A loop tryptophan, accompanied by a phenylalanine and a tyrosine on strands, marks the binding site on this target, a cyclophilin-like domain-containing protein from Pseudomonadota.

Target sequence: MKILFSFADQSFTATMDDTPSSRDLWDMLPLDLTAQDFSTNEKIATLPRKLSEEGAGPFTNPQPGDLCTYTPWGNLALFHAPYSYSPDLIRLGRLDGGVDPLRVRGTYPLHVSRLP

Starting minibinder, 69 residues: REYTREENLEIVEELVEAGYLEKDEDGTYRKASESVHLMEDDENVTVGVMIDGNILEVFVPKTVKFNIQ

All structures and changes in binding here are computed, not measured.

Initially, the binder's His37, Met50 and Ile55 lie against that tryptophan, Trp73, with His37 and Ile55 also meeting target Phe38. Binder Met39, Asp41, Thr46, Glu57 and Phe59 engage the target's Ser39–Thr40 loop. Each trial modifies the best design so far, called the parent.

Trial 1. Would you expect D41L/E57K to make a better or a worse binder?

Result: A far worse one, by prediction. In the parent, Asp41 hydrogen-bonds to target Thr40, and Glu57 to the backbone of target Ser39. The variant cannot be placed reliably. Neither new side chain can accept a hydrogen bond, which may matter, but their effects cannot be separated.

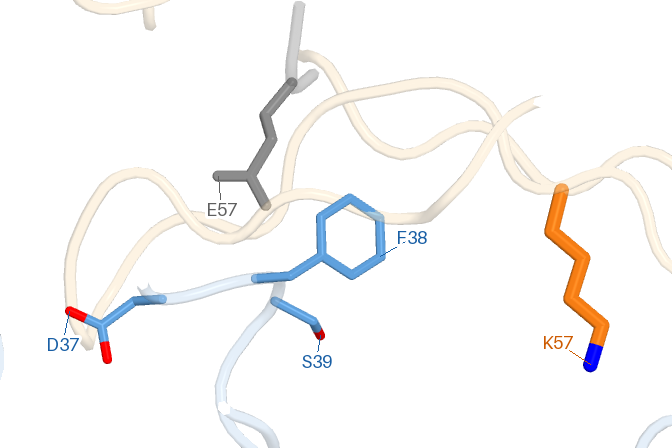
E57K overlaid on the parent's pose near target Asp37, Phe38 and Ser39, with the old side chain gray, the new one orange and target residues blue. The close-ups each come from a single predicted structure, whose polar contacts are dashed; the text goes by what most predictions agree on, which may be fewer bonds.

Trial 2. What does D41Y do to affinity for the target?

Result: It raises predicted affinity, and the variant becomes the parent. Binder position 41, on strand 3, trades its hydrogen bond for contact with the target's Thr40, Asn41, Ala81 and Pro82. The broad ring probably covers surface that aspartate cannot reach.

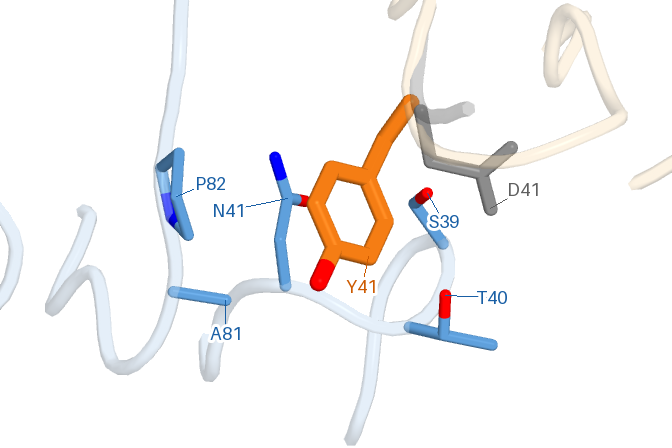
D41Y beside target Thr40, Asn41, Ala81 and Pro82.

Trial 3. Does E34I/Q69R make a better binder?

Result: No, it is predicted to be far worse. Both positions lie in binder loops: Glu34 only grazes target Pro72 and Trp73, and Gln69 has no lasting partner. No dependable bound arrangement emerges for the variant, and these sparse contacts do not explain why.

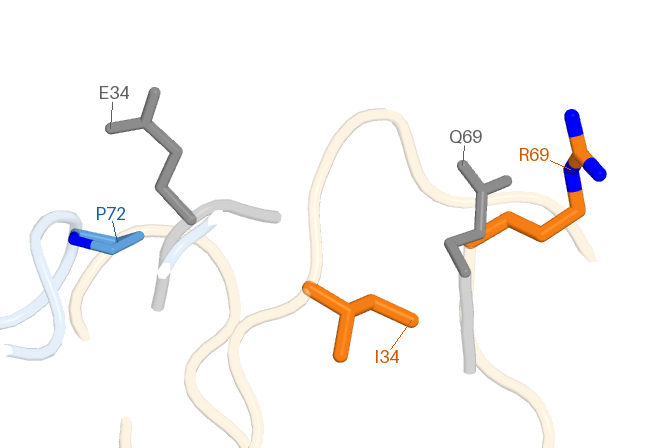
E34I/Q69R overlaid on the parent's pose, with target Pro72.

Trial 4. Is the binder better or worse with H37K/E57Q?

Result: Better, by prediction, and both substitutions are kept. Binder Lys37 preserves histidine's contacts with target Phe38, Tyr70 and Trp73, exchanging a hydrogen bond to Tyr70 for a salt bridge with target Glu42. On strand 5, binder Gln57 stays against Phe38 and bonds to the target backbone at Asp37 as well as Ser39. Binder Met39 also gains contact with Phe38.

Lysine plausibly suits aromatic rings bordered by an acid, having a hydrocarbon stem and a positive tip. Glutamine, unlike glutamate, can donate hydrogen bonds as well as accept them. Either or both could account for the gain.

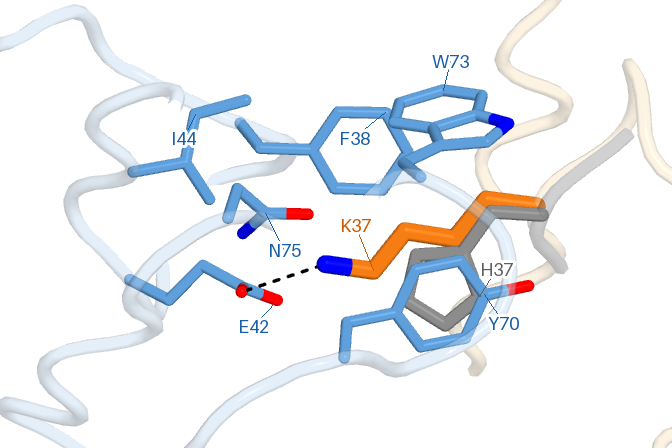
H37K among target Phe38, Glu42, Tyr70 and Trp73.

Trial 5. How does M39Q/I55S affect affinity?

Result: It lowers predicted affinity sharply. Binder Met39 rests against target Phe38, Ser39, Asn41 and Phe79; glutamine keeps the Phe38 contact and hydrogen-bonds to target Ser39 and Glu42. Binder Ile55 leans on Phe38 and Trp73, which serine only brushes. The new polar bonds apparently cannot repay the lost nonpolar packing.

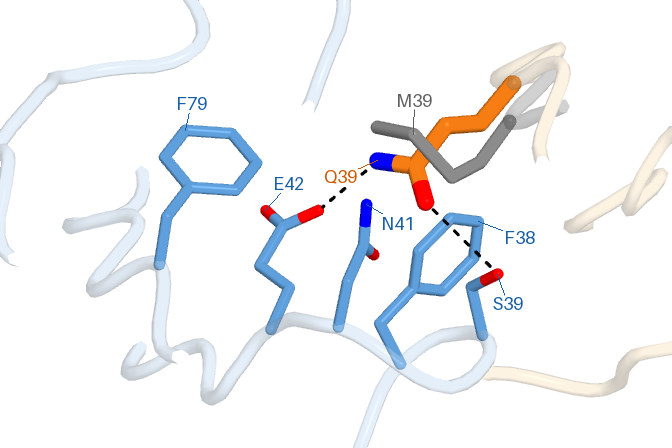
M39Q with target Phe38, Ser39, Asn41, Glu42 and Phe79.

Trial 6. Does Y41N/M50F improve the binder?

Result: No, modelled binding is worse. Asparagine at binder position 41 hydrogen-bonds to target Thr40 but gives up tyrosine's wider contact. Binder Phe50 meets target Trp73, as methionine does. Trial 2 makes the missing tyrosine the likelier cause, though Phe50 may contribute.

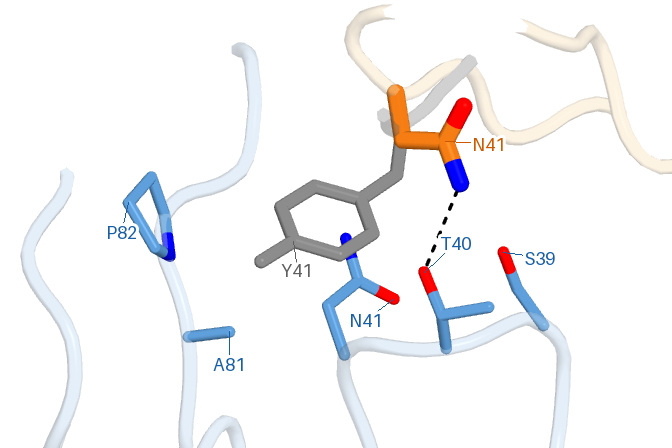
Y41N beside target Thr40, Asn41, Ala81 and Pro82.

Trial 7. Would you judge G48Q/F59H to give a better or a worse binder?

Result: A much worse one, as computed. Binder Gly48, on strand 4, lies at the fringe of target Phe38 and Trp73, while binder Phe59 rests on target Ser39. The variant's placement is uncertain. Glutamine may crowd the aromatic rings, or histidine may replace phenylalanine poorly.

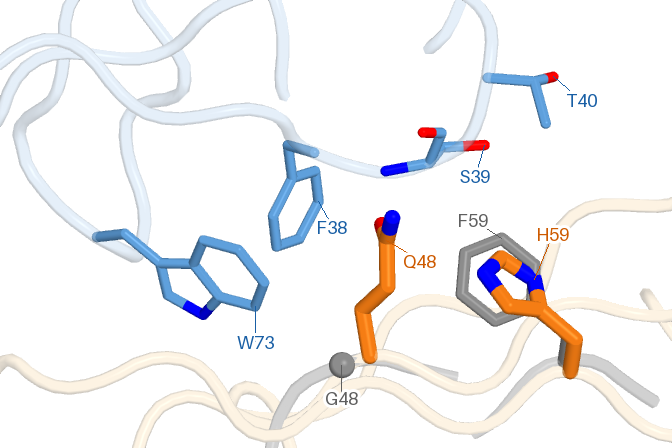
G48Q/F59H with target Phe38, Ser39, Thr40 and Trp73.

Trial 8. What happens to affinity with E10Q?

Result: Predicted affinity is about the same, so the parent stays. Neither residue at this position in the binder's first helix keeps contact with the target, so the charge probably matters little.

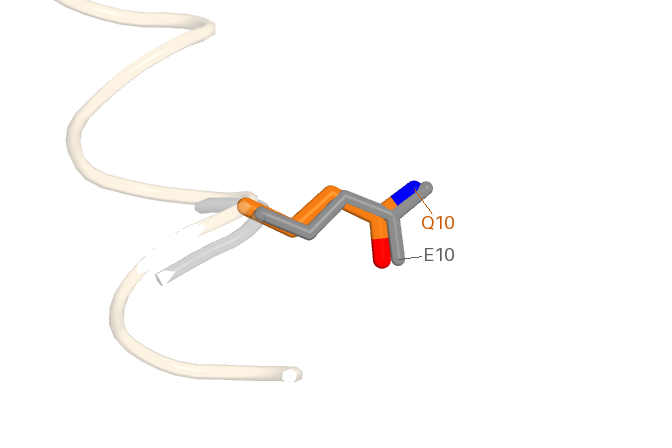
E10Q, with no target residue close enough to draw.

Trial 9. Does E34P make a better binder?

Result: No, it is predicted to be comparable and is not kept. This binder loop residue now hydrogen-bonds to target Trp73 through its backbone, and proline preserves the bond. Since proline lacks an amide hydrogen, the carbonyl is presumably responsible.

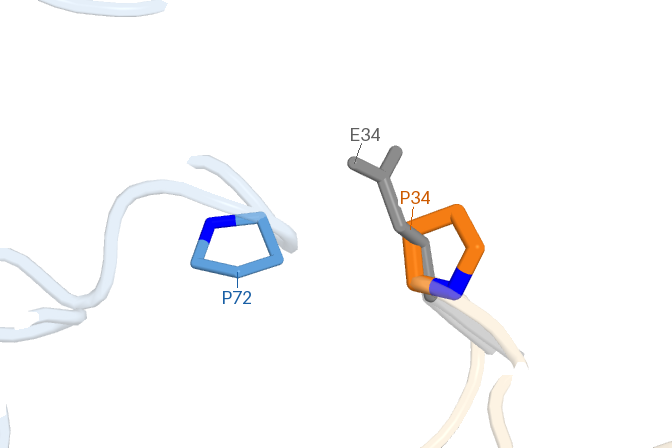
E34P near target Pro72.

Trial 10. Is the binder better or worse for E2N/D26N?

Result: Better, by prediction, and this becomes the parent. Neither binder loop position holds a steady target contact before or after. The pair removes two negative charges, but the contacts do not explain the gain.

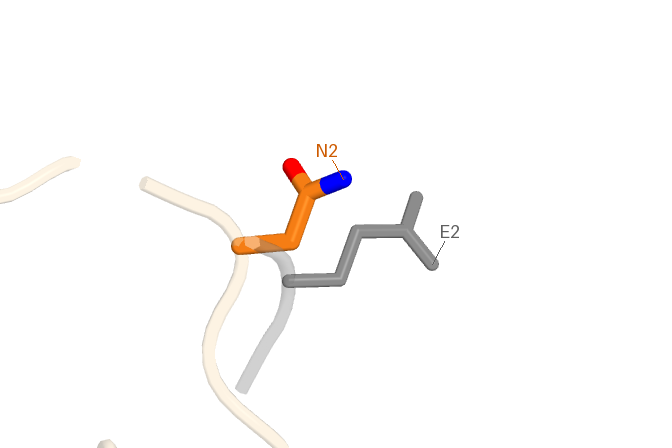
E2N, with no target residue near enough to show.

Trial 11. What does E34P/V49I do to affinity?

Result: It leaves computed affinity about level, and the parent stands. Binder Pro34 retains the backbone bond to target Trp73, and binder Ser35 adds another. Position 49, on binder strand 4, only skims Trp73 with either side chain, so the extra carbon seems to bury little.

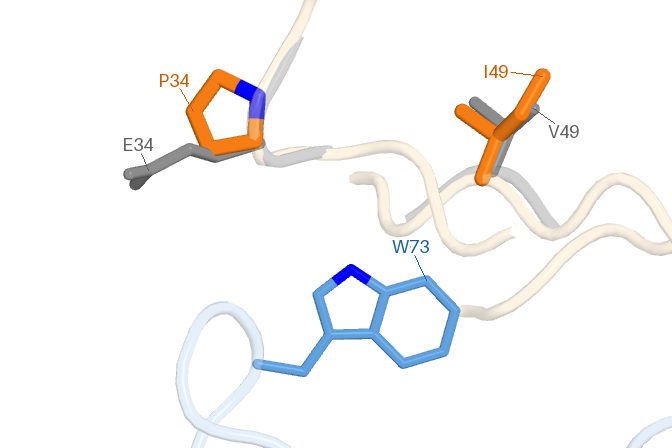
E34P/V49I with target Trp73.

Trial 12. Does E34P/Y41D improve binding?

Result: No, it weakens predicted binding. Binder Asp41 recovers its hydrogen bond to target Thr40 but loses the ring's reach to target Asn41, Ala81 and Pro82. The backbone bond to target Trp73 shifts from binder position 34 to Ser35. Since E34P alone is neutral and Y41D reverses trial 2, losing tyrosine is the probable cause.

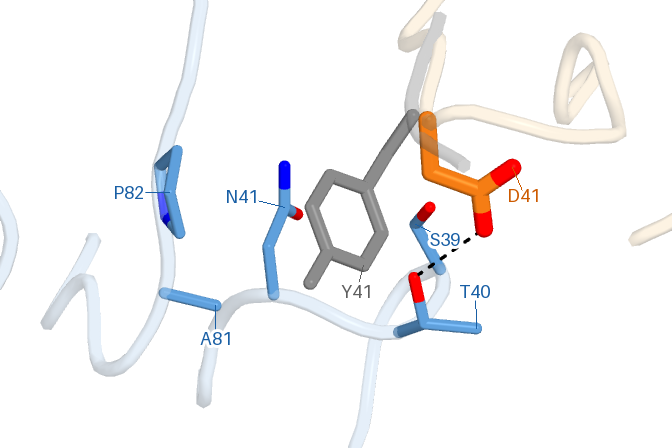
Y41D beside target Thr40, Asn41, Ala81 and Pro82.

Trial 13. Would E34P/V36M give a better or a worse binder?

Result: Neither; modelled binding stays comparable, and the parent remains. Binder positions 34 and 36 keep their backbone bonds to target Trp73 and Tyr70 respectively, which may explain why these side chains are tolerated. Added contacts from binder Ser35 to Trp73 and binder Phe59 to target Thr40 bring no evident benefit.

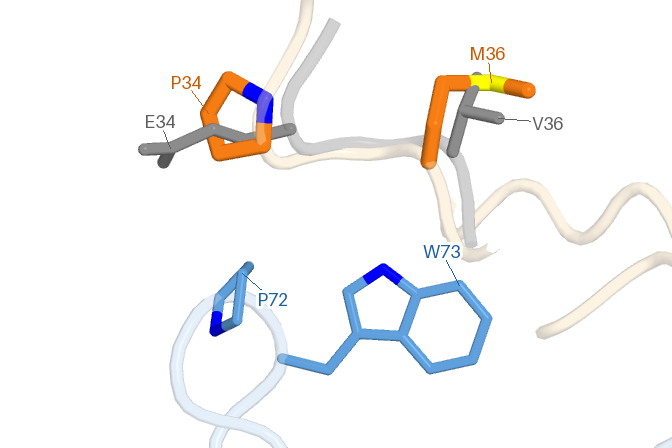
E34P/V36M near target Pro72 and Trp73.

Trial 14. How does K23R/V36M change affinity?

Result: Predicted affinity is essentially unchanged, and neither substitution is kept. Position 23, on binder strand 1, stays positive and without a steady target partner. Binder Met36 again preserves the backbone bond to target Tyr70, and the extra contacts of trial 13 reappear.

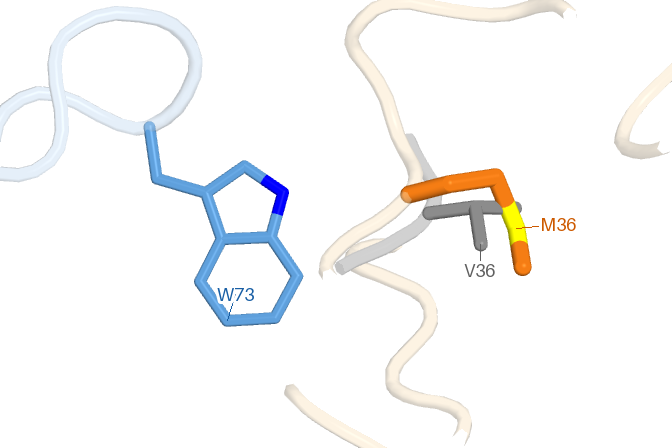
V36M near target Trp73.

Trial 15. Does V49I/N67L make a better binder?

Result: No, it is expected to bind much like the parent, which stays. Binder Ile49, like valine, only grazes target Trp73, and binder loop position 67 finds no lasting contact either way. The binder's Ser35 again gains its backbone bond to Trp73, to no apparent advantage.

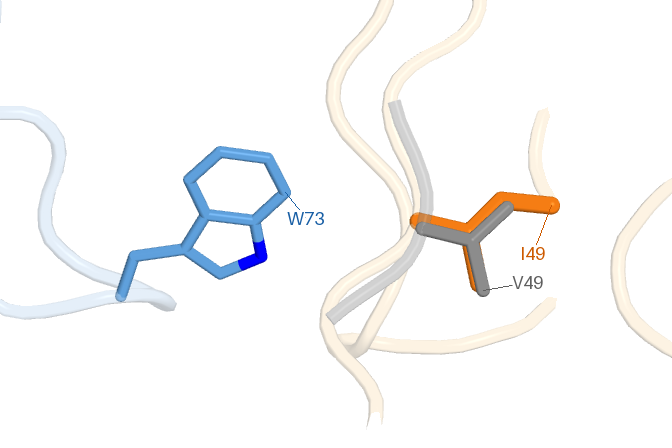
V49I near target Trp73.

Trial 16. Is a binder carrying S35H/Q69L better or worse?

Result: Neither; the prediction is comparable, and the parent is retained. Binder His35 makes a backbone bond to target Trp73, which serine only brushes in the parent. Binder Leu69 loses glutamine's bond to the backbone of target Tyr85, lightly touching that residue and Pro87 instead. The effects may cancel, or both may be small.

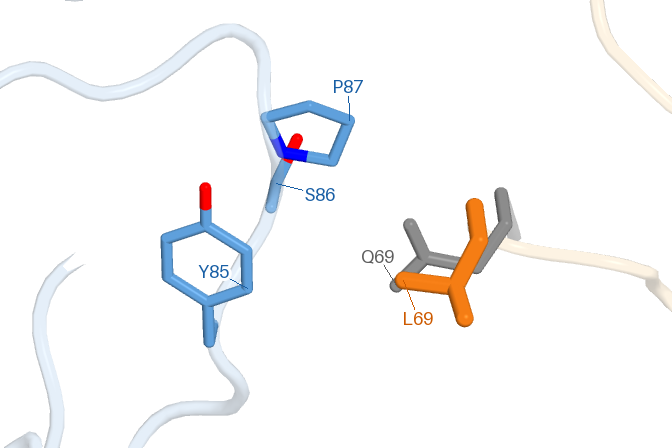
Q69L beside target Tyr85, Ser86 and Pro87.

Trial 17. What does K37R/Y41D do to affinity?

Result: It greatly lowers predicted affinity. Binder Arg37 keeps lysine's aromatic contacts and the salt bridge to target Glu42, while binder Asp41 again offers only a bond to target Thr40. Elsewhere, binder Lys31 and Val36 lose their bonds to target Tyr70, and binder Met39 parts from target Asn41. The drop exceeds that in trial 12, suggesting that bulkier arginine disturbs its surroundings, although K37R is never tested alone.

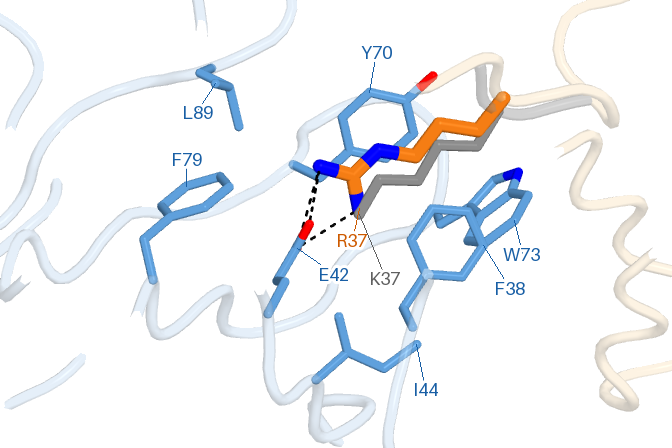
K37R among target Phe38, Glu42, Tyr70 and Trp73.

The best design overall comes from trial 10. It carries E2N/D26N/H37K/D41Y/E57Q and is predicted to bind far better than the start, with a confidently modelled interface.

Final sequence: RNYTREENLEIVEELVEAGYLEKDENGTYRKASESVKLMEYDENVTVGVMIDGNILQVFVPKTVKFNIQ

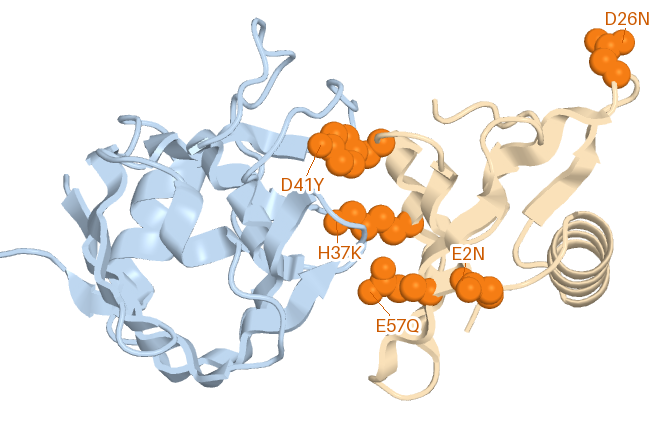
The final complex, with the target pale blue, the binder pale orange and side chains that differ from the start as orange spheres.

For this target, the predictions favor nonpolar cover over Phe38 and Trp73, supplied by binder Met39, Met50 and Ile55. The clearest single preference is tyrosine at binder position 41, spanning target Thr40, Asn41, Ala81 and Pro82. Binder Lys37 and Gln57 are favored as a pair: a slender cation reaching target Glu42, and an amide bonding to the target backbone. Around them, binder Thr46 and Phe59 meet target Ser39, binder Lys31 engages target Tyr70 and Asp88, and the binder backbone at 34 and 36 bonds to target Trp73 and Tyr70.

The predictions disfavor short polar residues at binder position 41. On the weaker evidence of paired substitutions, they also caution against polar replacements at 39 and 55, arginine at 37, and the combinations D41L/E57K, G48Q/F59H and E34I/Q69R. Where a design gives up broad packing for a hydrogen bond, its predicted binding falls.